# Reading a nanobody interface with HPr, change by change

The target is the phosphocarrier protein HPr from Sedimentisphaera: MNEIVVKIMMPEGLHMRPAMQISEMASNFSSEITIANGENRVNGKSIMEIMTLVVPSGENITISAEGEDAIEALEALRELIEETLLESESDAENS

The starting binder is a nanobody (VHH): QVQLVESGGGLVQPGGSLRLSCVASGFTLSSYAINWFRQAPGKEREFVAGVLSVGGYTYYADSVKGRFTVSRDDAKNTVYLQMNSLKPEDTGVYYCKRREDDDGESLWGQGTQVTVSS

A model of the two together, with the target as the first chain:
Amino acid sequence: MNEIVVKIMMPEGLHMRPAMQISEMASNFSSEITIANGENRVNGKSIMEIMTLVVPSGENITISAEGEDAIEALEALRELIEETLLESESDAENS
Amino acid sequence: QVQLVESGGGLVQPGGSLRLSCVASGFTLSSYAINWFRQAPGKEREFVAGVLSVGGYTYYADSVKGRFTVSRDDAKNTVYLQMNSLKPEDTGVYYCKRREDDDGESLWGQGTQVTVSS
């Protein structure tokens, strides 16, 4: 069983678009993916369940994976959340 | 009828290159992420690379980073896996996979054989 802790840095928290990307990525790995915010645990492959977590900016989530590709799934999810989603926000320099 | 069909596999020498194709029919590929997996004889299927539909974000297993590139071509309803600097350990059957819909099971192609041998 593998776990990572990821800090949510998007200003609006774990909103619809990041949730869509996370669930889309997780769905294409064979491993079972679980996302937790404190006591609340949800299926990481379900955008609807992820949206119920209501994670504000600055808070941590725990992502767990179990299965044959668990390590690869966690590495991809960490990279998506910490690198790609932050880059998207920095591109929005005006408006 | 919804399906994925892989092609482009073959026999290649170490250090060589191949480009695999994953062609979708019966659905719009641009709405889905696609992962590539591979399976060598006697081993478990392992993740290789993938591409999201949202933003076109690509991601790779450590064993292939810098050597493989995944891309998508919306006009052809196709995802490609460009494999460079191939090694014998890359040998296996390569599958593309789309996430499951409400019908239950993930959609897998039939696979295409890649053999890297002297």

The site on HPr is mostly helical. One stretch supplies R17, M20, Q21, E24, M25, S27 and N28, followed by a loop with F29 and S30, while another helix adds A76, E79 and L80. The nanobody starts with its CDR2 loop against Q21, E24 and M25, and with CDR1 and CDR3 hydrogen-bonded to N28.

Nothing here was tested at the bench: all structures and binding effects are computed. Residues are numbered sequentially along each chain, not by an antibody scheme. Each variant changes the nanobody and is compared with the template, the best design so far.

## 1. D101S

With D101S in CDR3, predicted binding is much weaker. D101 has no lasting contact with HPr, yet the serine variant cannot be placed reliably on the target. The contacts do not explain this.

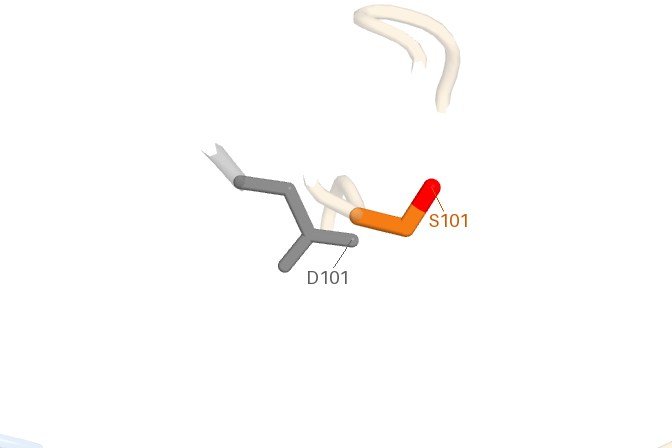
D101S, with no target residue near enough to draw; close-ups show old side chains in gray, new ones in orange and target residues in blue. Each close-up shows one of several predicted models, with close polar atoms joined by dashes; only those that persist from model to model count as bonds in the text.

## 2. Y59W

Y59W in CDR2 is predicted to boost binding. The tyrosine lies against HPr's M25, F29 and A76, whereas the tryptophan keeps only M25. The nanobody's A33 and N35 also lose hydrogen bonds to target N28.

A broader aromatic ring may cover the methionine better, though the contacts alone do not account for the gain. This variant becomes the template.

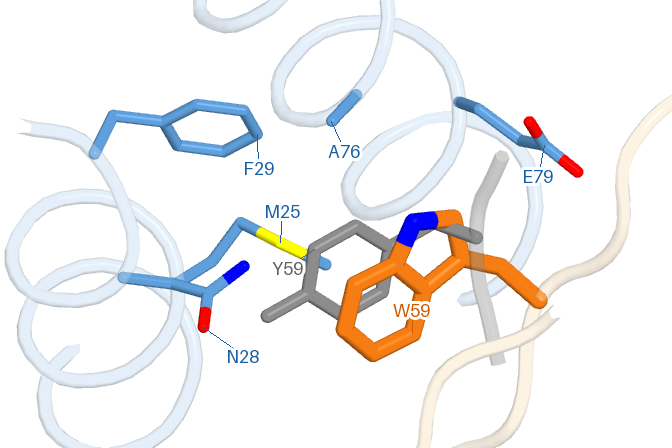
Y59W beside target M25, N28, F29, A76 and E79.

## 3. S31G/E100D/D101S/S106D

The modelled interface improves with S31G/E100D/D101S/S106D. In CDR1, position 31 grazes HPr's E24 before and after. In CDR3, positions 100 and 106 remain free of the target, while S101 now brushes S27. The binder's R99 gains contact with target S30, and its S53 loses one hydrogen bond to E24.

No single change can take the credit, but D101S, damaging alone in the starting design, is evidently acceptable in this company. All four join W59 in the template.

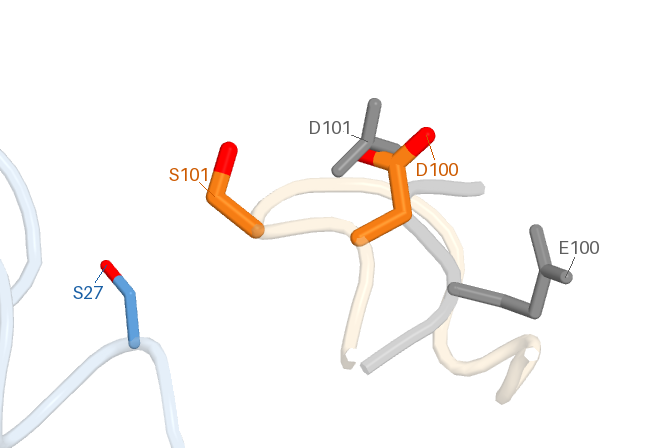
E100D and D101S, with target S27.

## 4. A33S/Y57P/W59Y/G104D

A33S/Y57P/W59Y/G104D is predicted to be very damaging, and the binding position becomes uncertain. In the template, A33 nestles against HPr's E24 and N28, and W59 covers M25 and N28. Y57 rests on M25 and L80 and hydrogen-bonds to the L80 backbone, while G104 makes no regular contact. Proline cannot match the tyrosine's reach and may distort CDR2, although the blame cannot be divided.

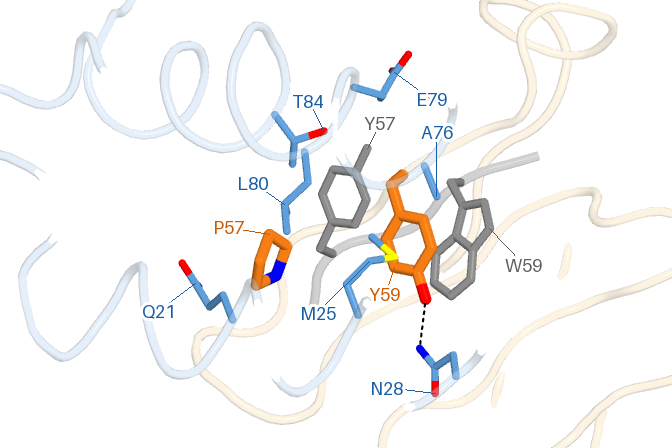
Y57P and W59Y near target M25, N28 and L80.

## 5. V54W

Predicted affinity is lower with V54W in CDR2. Both side chains touch HPr's M20 and Q21, but of the valine's backbone hydrogen bonds to Q21 and E24, only the one to E24 survives. The bulky ring may nudge the loop out of line without finding a new partner.

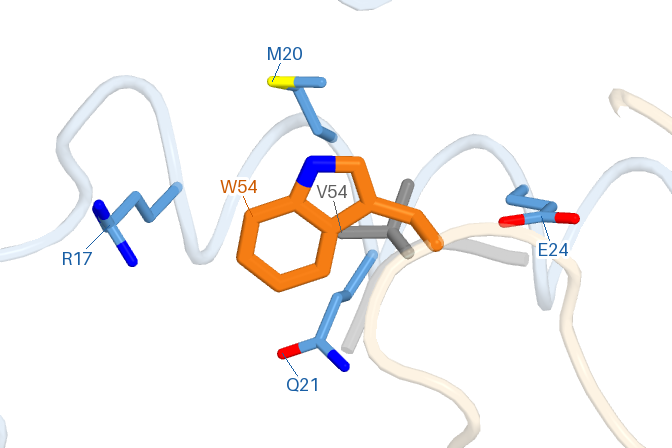
V54W beside target R17, M20, Q21 and E24.

## 6. L52R/S53N/W59N/R99H

The modelled interface deteriorates sharply with L52R/S53N/W59N/R99H, leaving no dependable arrangement of the two proteins. All four positions touch HPr in the template: L52 at Q21, E24 and M25, S53 at E24, W59 at M25 and N28, and R99 along N28 to S30. Putting charged and polar groups in place of two hydrophobic neighbours of M25 is a plausible cause.

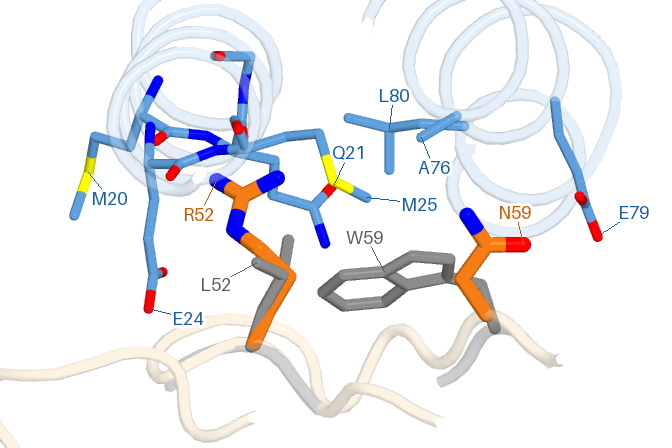
L52R and W59N, overlaid on the template's pose, near target Q21, E24, M25 and L80.

## 7. S53R/Y57P/W59Y/G104S

For S53R/Y57P/W59Y/G104S, predicted binding is far weaker, and the model cannot settle on a complex. Arginine might seem a natural partner for HPr's E24, but S53 already binds that residue through a backbone hydrogen bond. Any benefit could also be masked by Y57P/W59Y, which again alters both aromatics over M25.

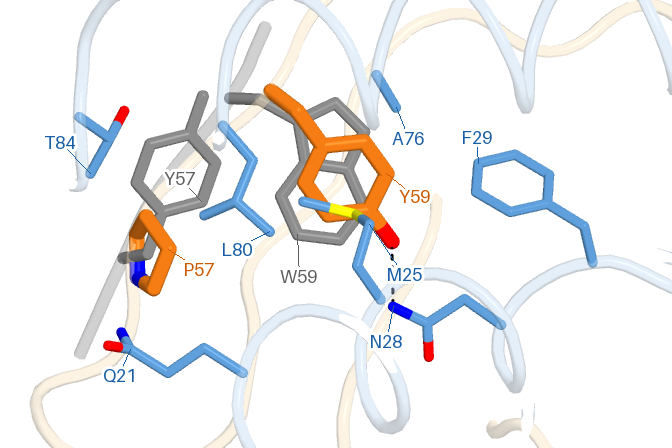
W59Y and Y57P near target M25, N28, F29 and L80.

## 8. Y32H/L52N/Y57S/W59N

Y32H/L52N/Y57S/W59N is predicted to diminish binding greatly, with no trustworthy placement on HPr. The binder's Y32 only skims target E24, so the likelier trouble lies in CDR2. There, all three residues that cover M25 become small and polar, and are probably poor at shielding a methionine from water.

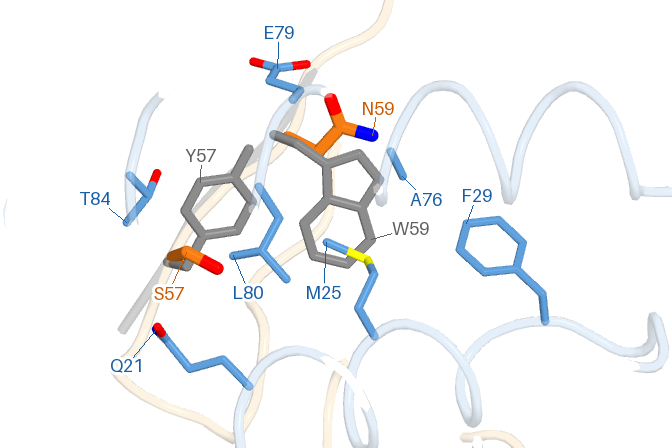
Y57S and W59N, overlaid on the template's pose, near target M25, F29 and L80.

## 9. G31I/Y32T/N35A/R99K

Predicted affinity falls steeply with G31I/Y32T/N35A/R99K. Position 31 loses its faint contact with HPr's E24, while position 32 keeps its own. Alanine at 35 cannot make the asparagine's hydrogen bond to N28, and K99 lies along S27 and N28 instead of N28, F29 and S30.

The binder's S53 regains a hydrogen bond to E24, which is not enough to compensate. The lost bond to N28 is a reasonable suspect, but is not isolated here.

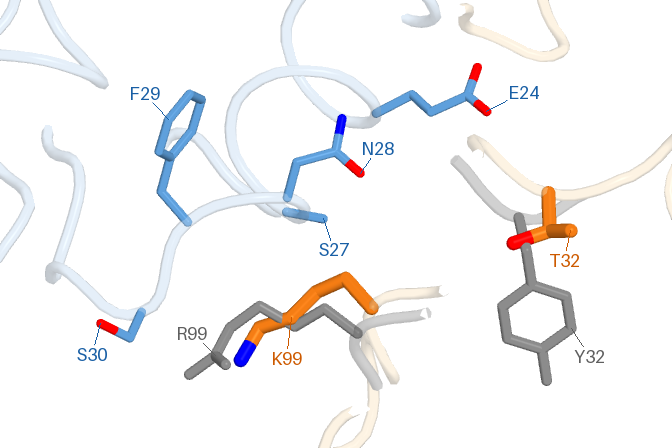
R99K and Y32T with target E24, S27, N28, F29 and S30.

## 10. Y32F/A33E/S53D/Y57K

Y32F/A33E/S53D/Y57K is predicted to be highly damaging, and its docking is unresolved. The template's A33 and S53 both make backbone hydrogen bonds to HPr's E24, so acids at these positions would probably face repulsion. Y57K also removes the ring that spans M25 and L80.

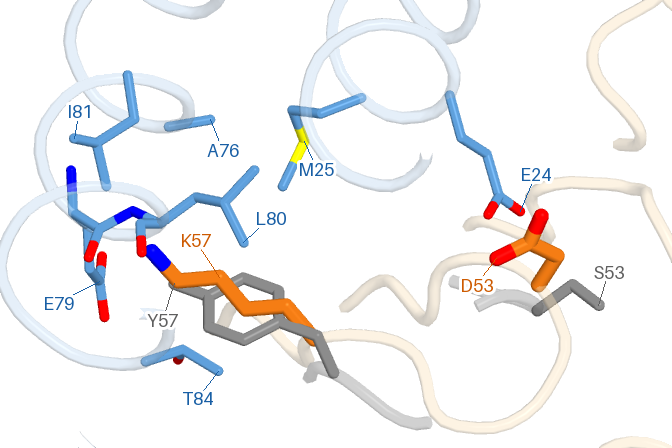
Y57K and S53D, overlaid on the template's pose, near target E24, M25, E79 and L80.

## 11. W59Y

Reverting with W59Y alone makes predicted binding much weaker. The tyrosine still touches HPr's M25 and trades close packing with N28 for a hydrogen bond. Elsewhere, the binder's S53 gains a hydrogen bond to E24. Its R99 leaves F29 and S30, bonds to the S27 backbone and approaches the like-charged K45.

Extra hydrogen bonds thus do not guarantee a better design. Tryptophan is favored in both backgrounds, perhaps because its larger face seats the nanobody better.

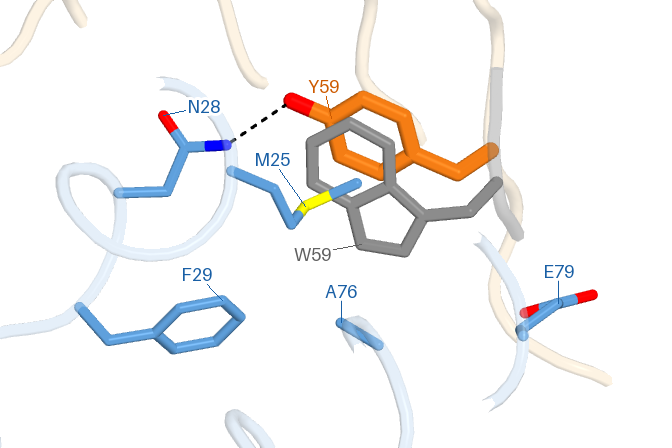
W59Y beside target M25, N28, F29, A76 and E79.

## 12. G31D/I34G/Y57P/W59Y

With G31D/I34G/Y57P/W59Y, the modelled interface deteriorates badly and no clear binding mode emerges. W59Y is already costly alone, and Y57P removes another aromatic contact. G31D may bring an acid near HPr's E24, while glycine at 34, a position without steady target contact, could loosen the nanobody's own fold.

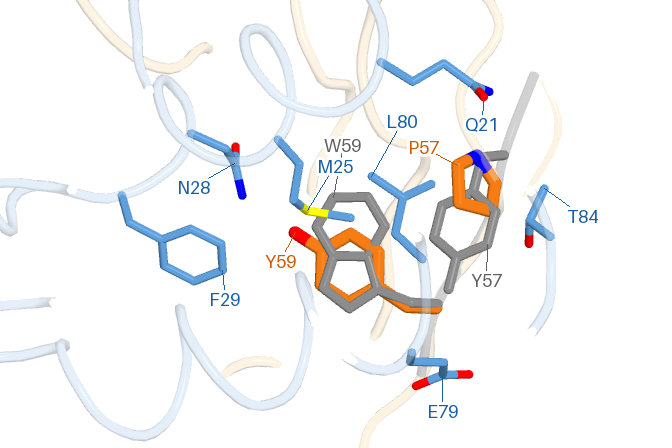
W59Y and Y57P, overlaid on the template's pose, near target M25, N28 and L80.

## 13. Y57R

Y57R is predicted to diminish binding severely, leaving the nanobody's position in doubt. Although HPr has acidic residues nearby, the tyrosine's actual partners are the hydrophobic M25 and L80, plus the L80 backbone. A flexible, charged chain seems a poor substitute for a flat ring with a hydroxyl at its tip.

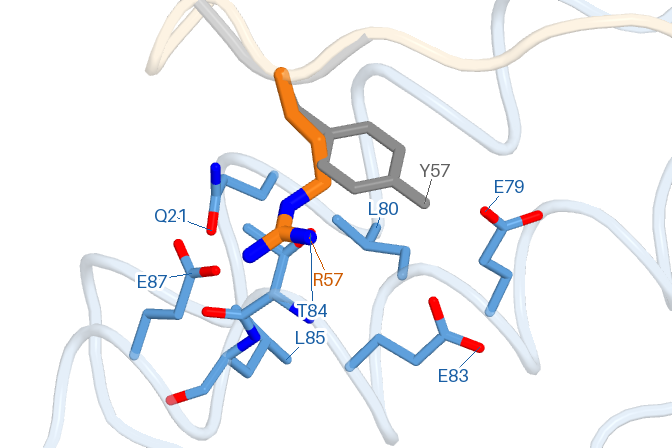
Y57R, overlaid on the template's pose, near target E79, L80, E83 and E87.

## 14. L52F

Predicted affinity is far lower for L52F, which yields no convincing complex. The leucine fits against HPr's Q21, E24 and M25. Phenylalanine is hydrophobic too, but larger and more rigid, suggesting that shape matters here as well as greasiness.

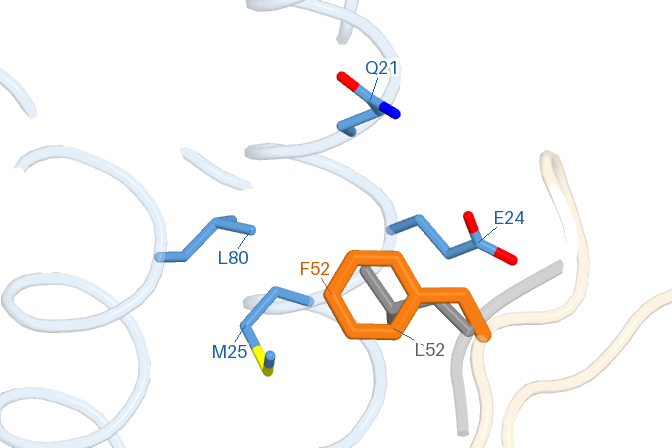
L52F beside target Q21, E24, M25 and L80.

## 15. V54G

V54G is predicted to be strongly damaging, and the model no longer places the binder with assurance. Glycine removes the side chain that meets HPr's M20 and Q21, and may loosen the backbone that bonds to Q21 and E24. Together with V54W, this points to a preference for moderate size.

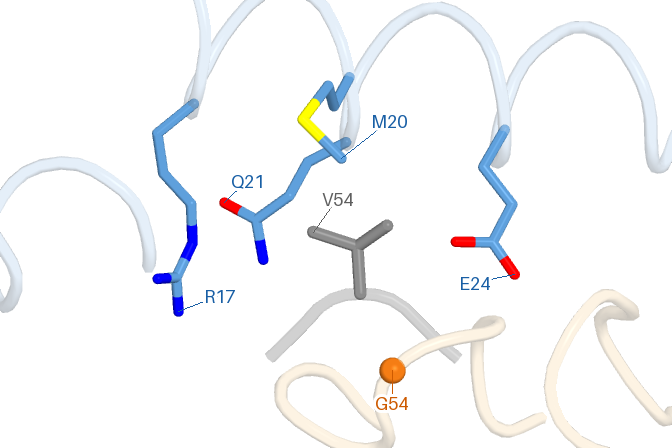
V54G, overlaid on the template's pose, near target R17, M20, Q21 and E24.

## 16. R99K

R99K in CDR3 is predicted to be tolerated, scarcely altering binding. The arginine runs along HPr's N28, F29 and S30, whereas lysine keeps N28 and hydrogen-bonds to S30. Either long, basic chain seems adequate, so the loss in variant 9 probably involves its other changes. The template keeps arginine.

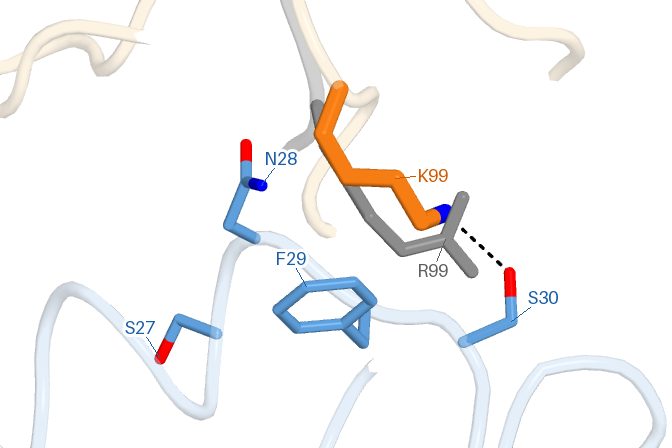
R99K beside target S27, N28, F29 and S30.

## The resulting design

The best design is variant 3, which carries S31G/Y59W/E100D/D101S/S106D: QVQLVESGGGLVQPGGSLRLSCVASGFTLSGYAINWFRQAPGKEREFVAGVLSVGGYTWYADSVKGRFTVSRDDAKNTVYLQMNSLKPEDTGVYYCKRRDSDDGEDLWGQGTQVTVSS

Its predicted binding is much stronger than that of the starting nanobody, though the modelled interface is only moderately certain.

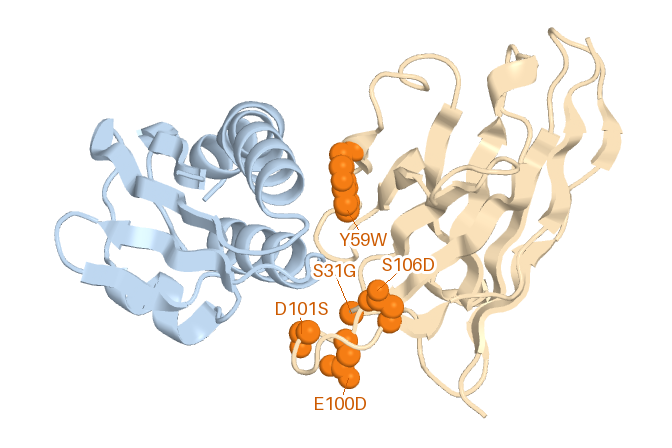
The final complex, with HPr in pale blue, the nanobody in pale orange and side chains that differ from the start as orange spheres.

## What HPr wants from a binder

The predictions favor a hydrophobic CDR2 cluster around HPr's M25: leucine at 52, tyrosine at 57 reaching to L80, and tryptophan at 59. Beside it, a compact valine at 54 meets M20 and Q21. Single changes support each of these choices.

At the polar edge, the favored design keeps small, uncharged A33 and S53 against target E24, and N35 bonded to target N28, although these were only changed in groups. Position 99 accepts arginine or lysine near N28 and S30.

The predictions argue against a phenylalanine at 52, a very large or absent side chain at 54, arginine at 57 and a return to tyrosine at 59. More tentatively, they discourage proline at 57, polar replacements over M25 and acids facing E24.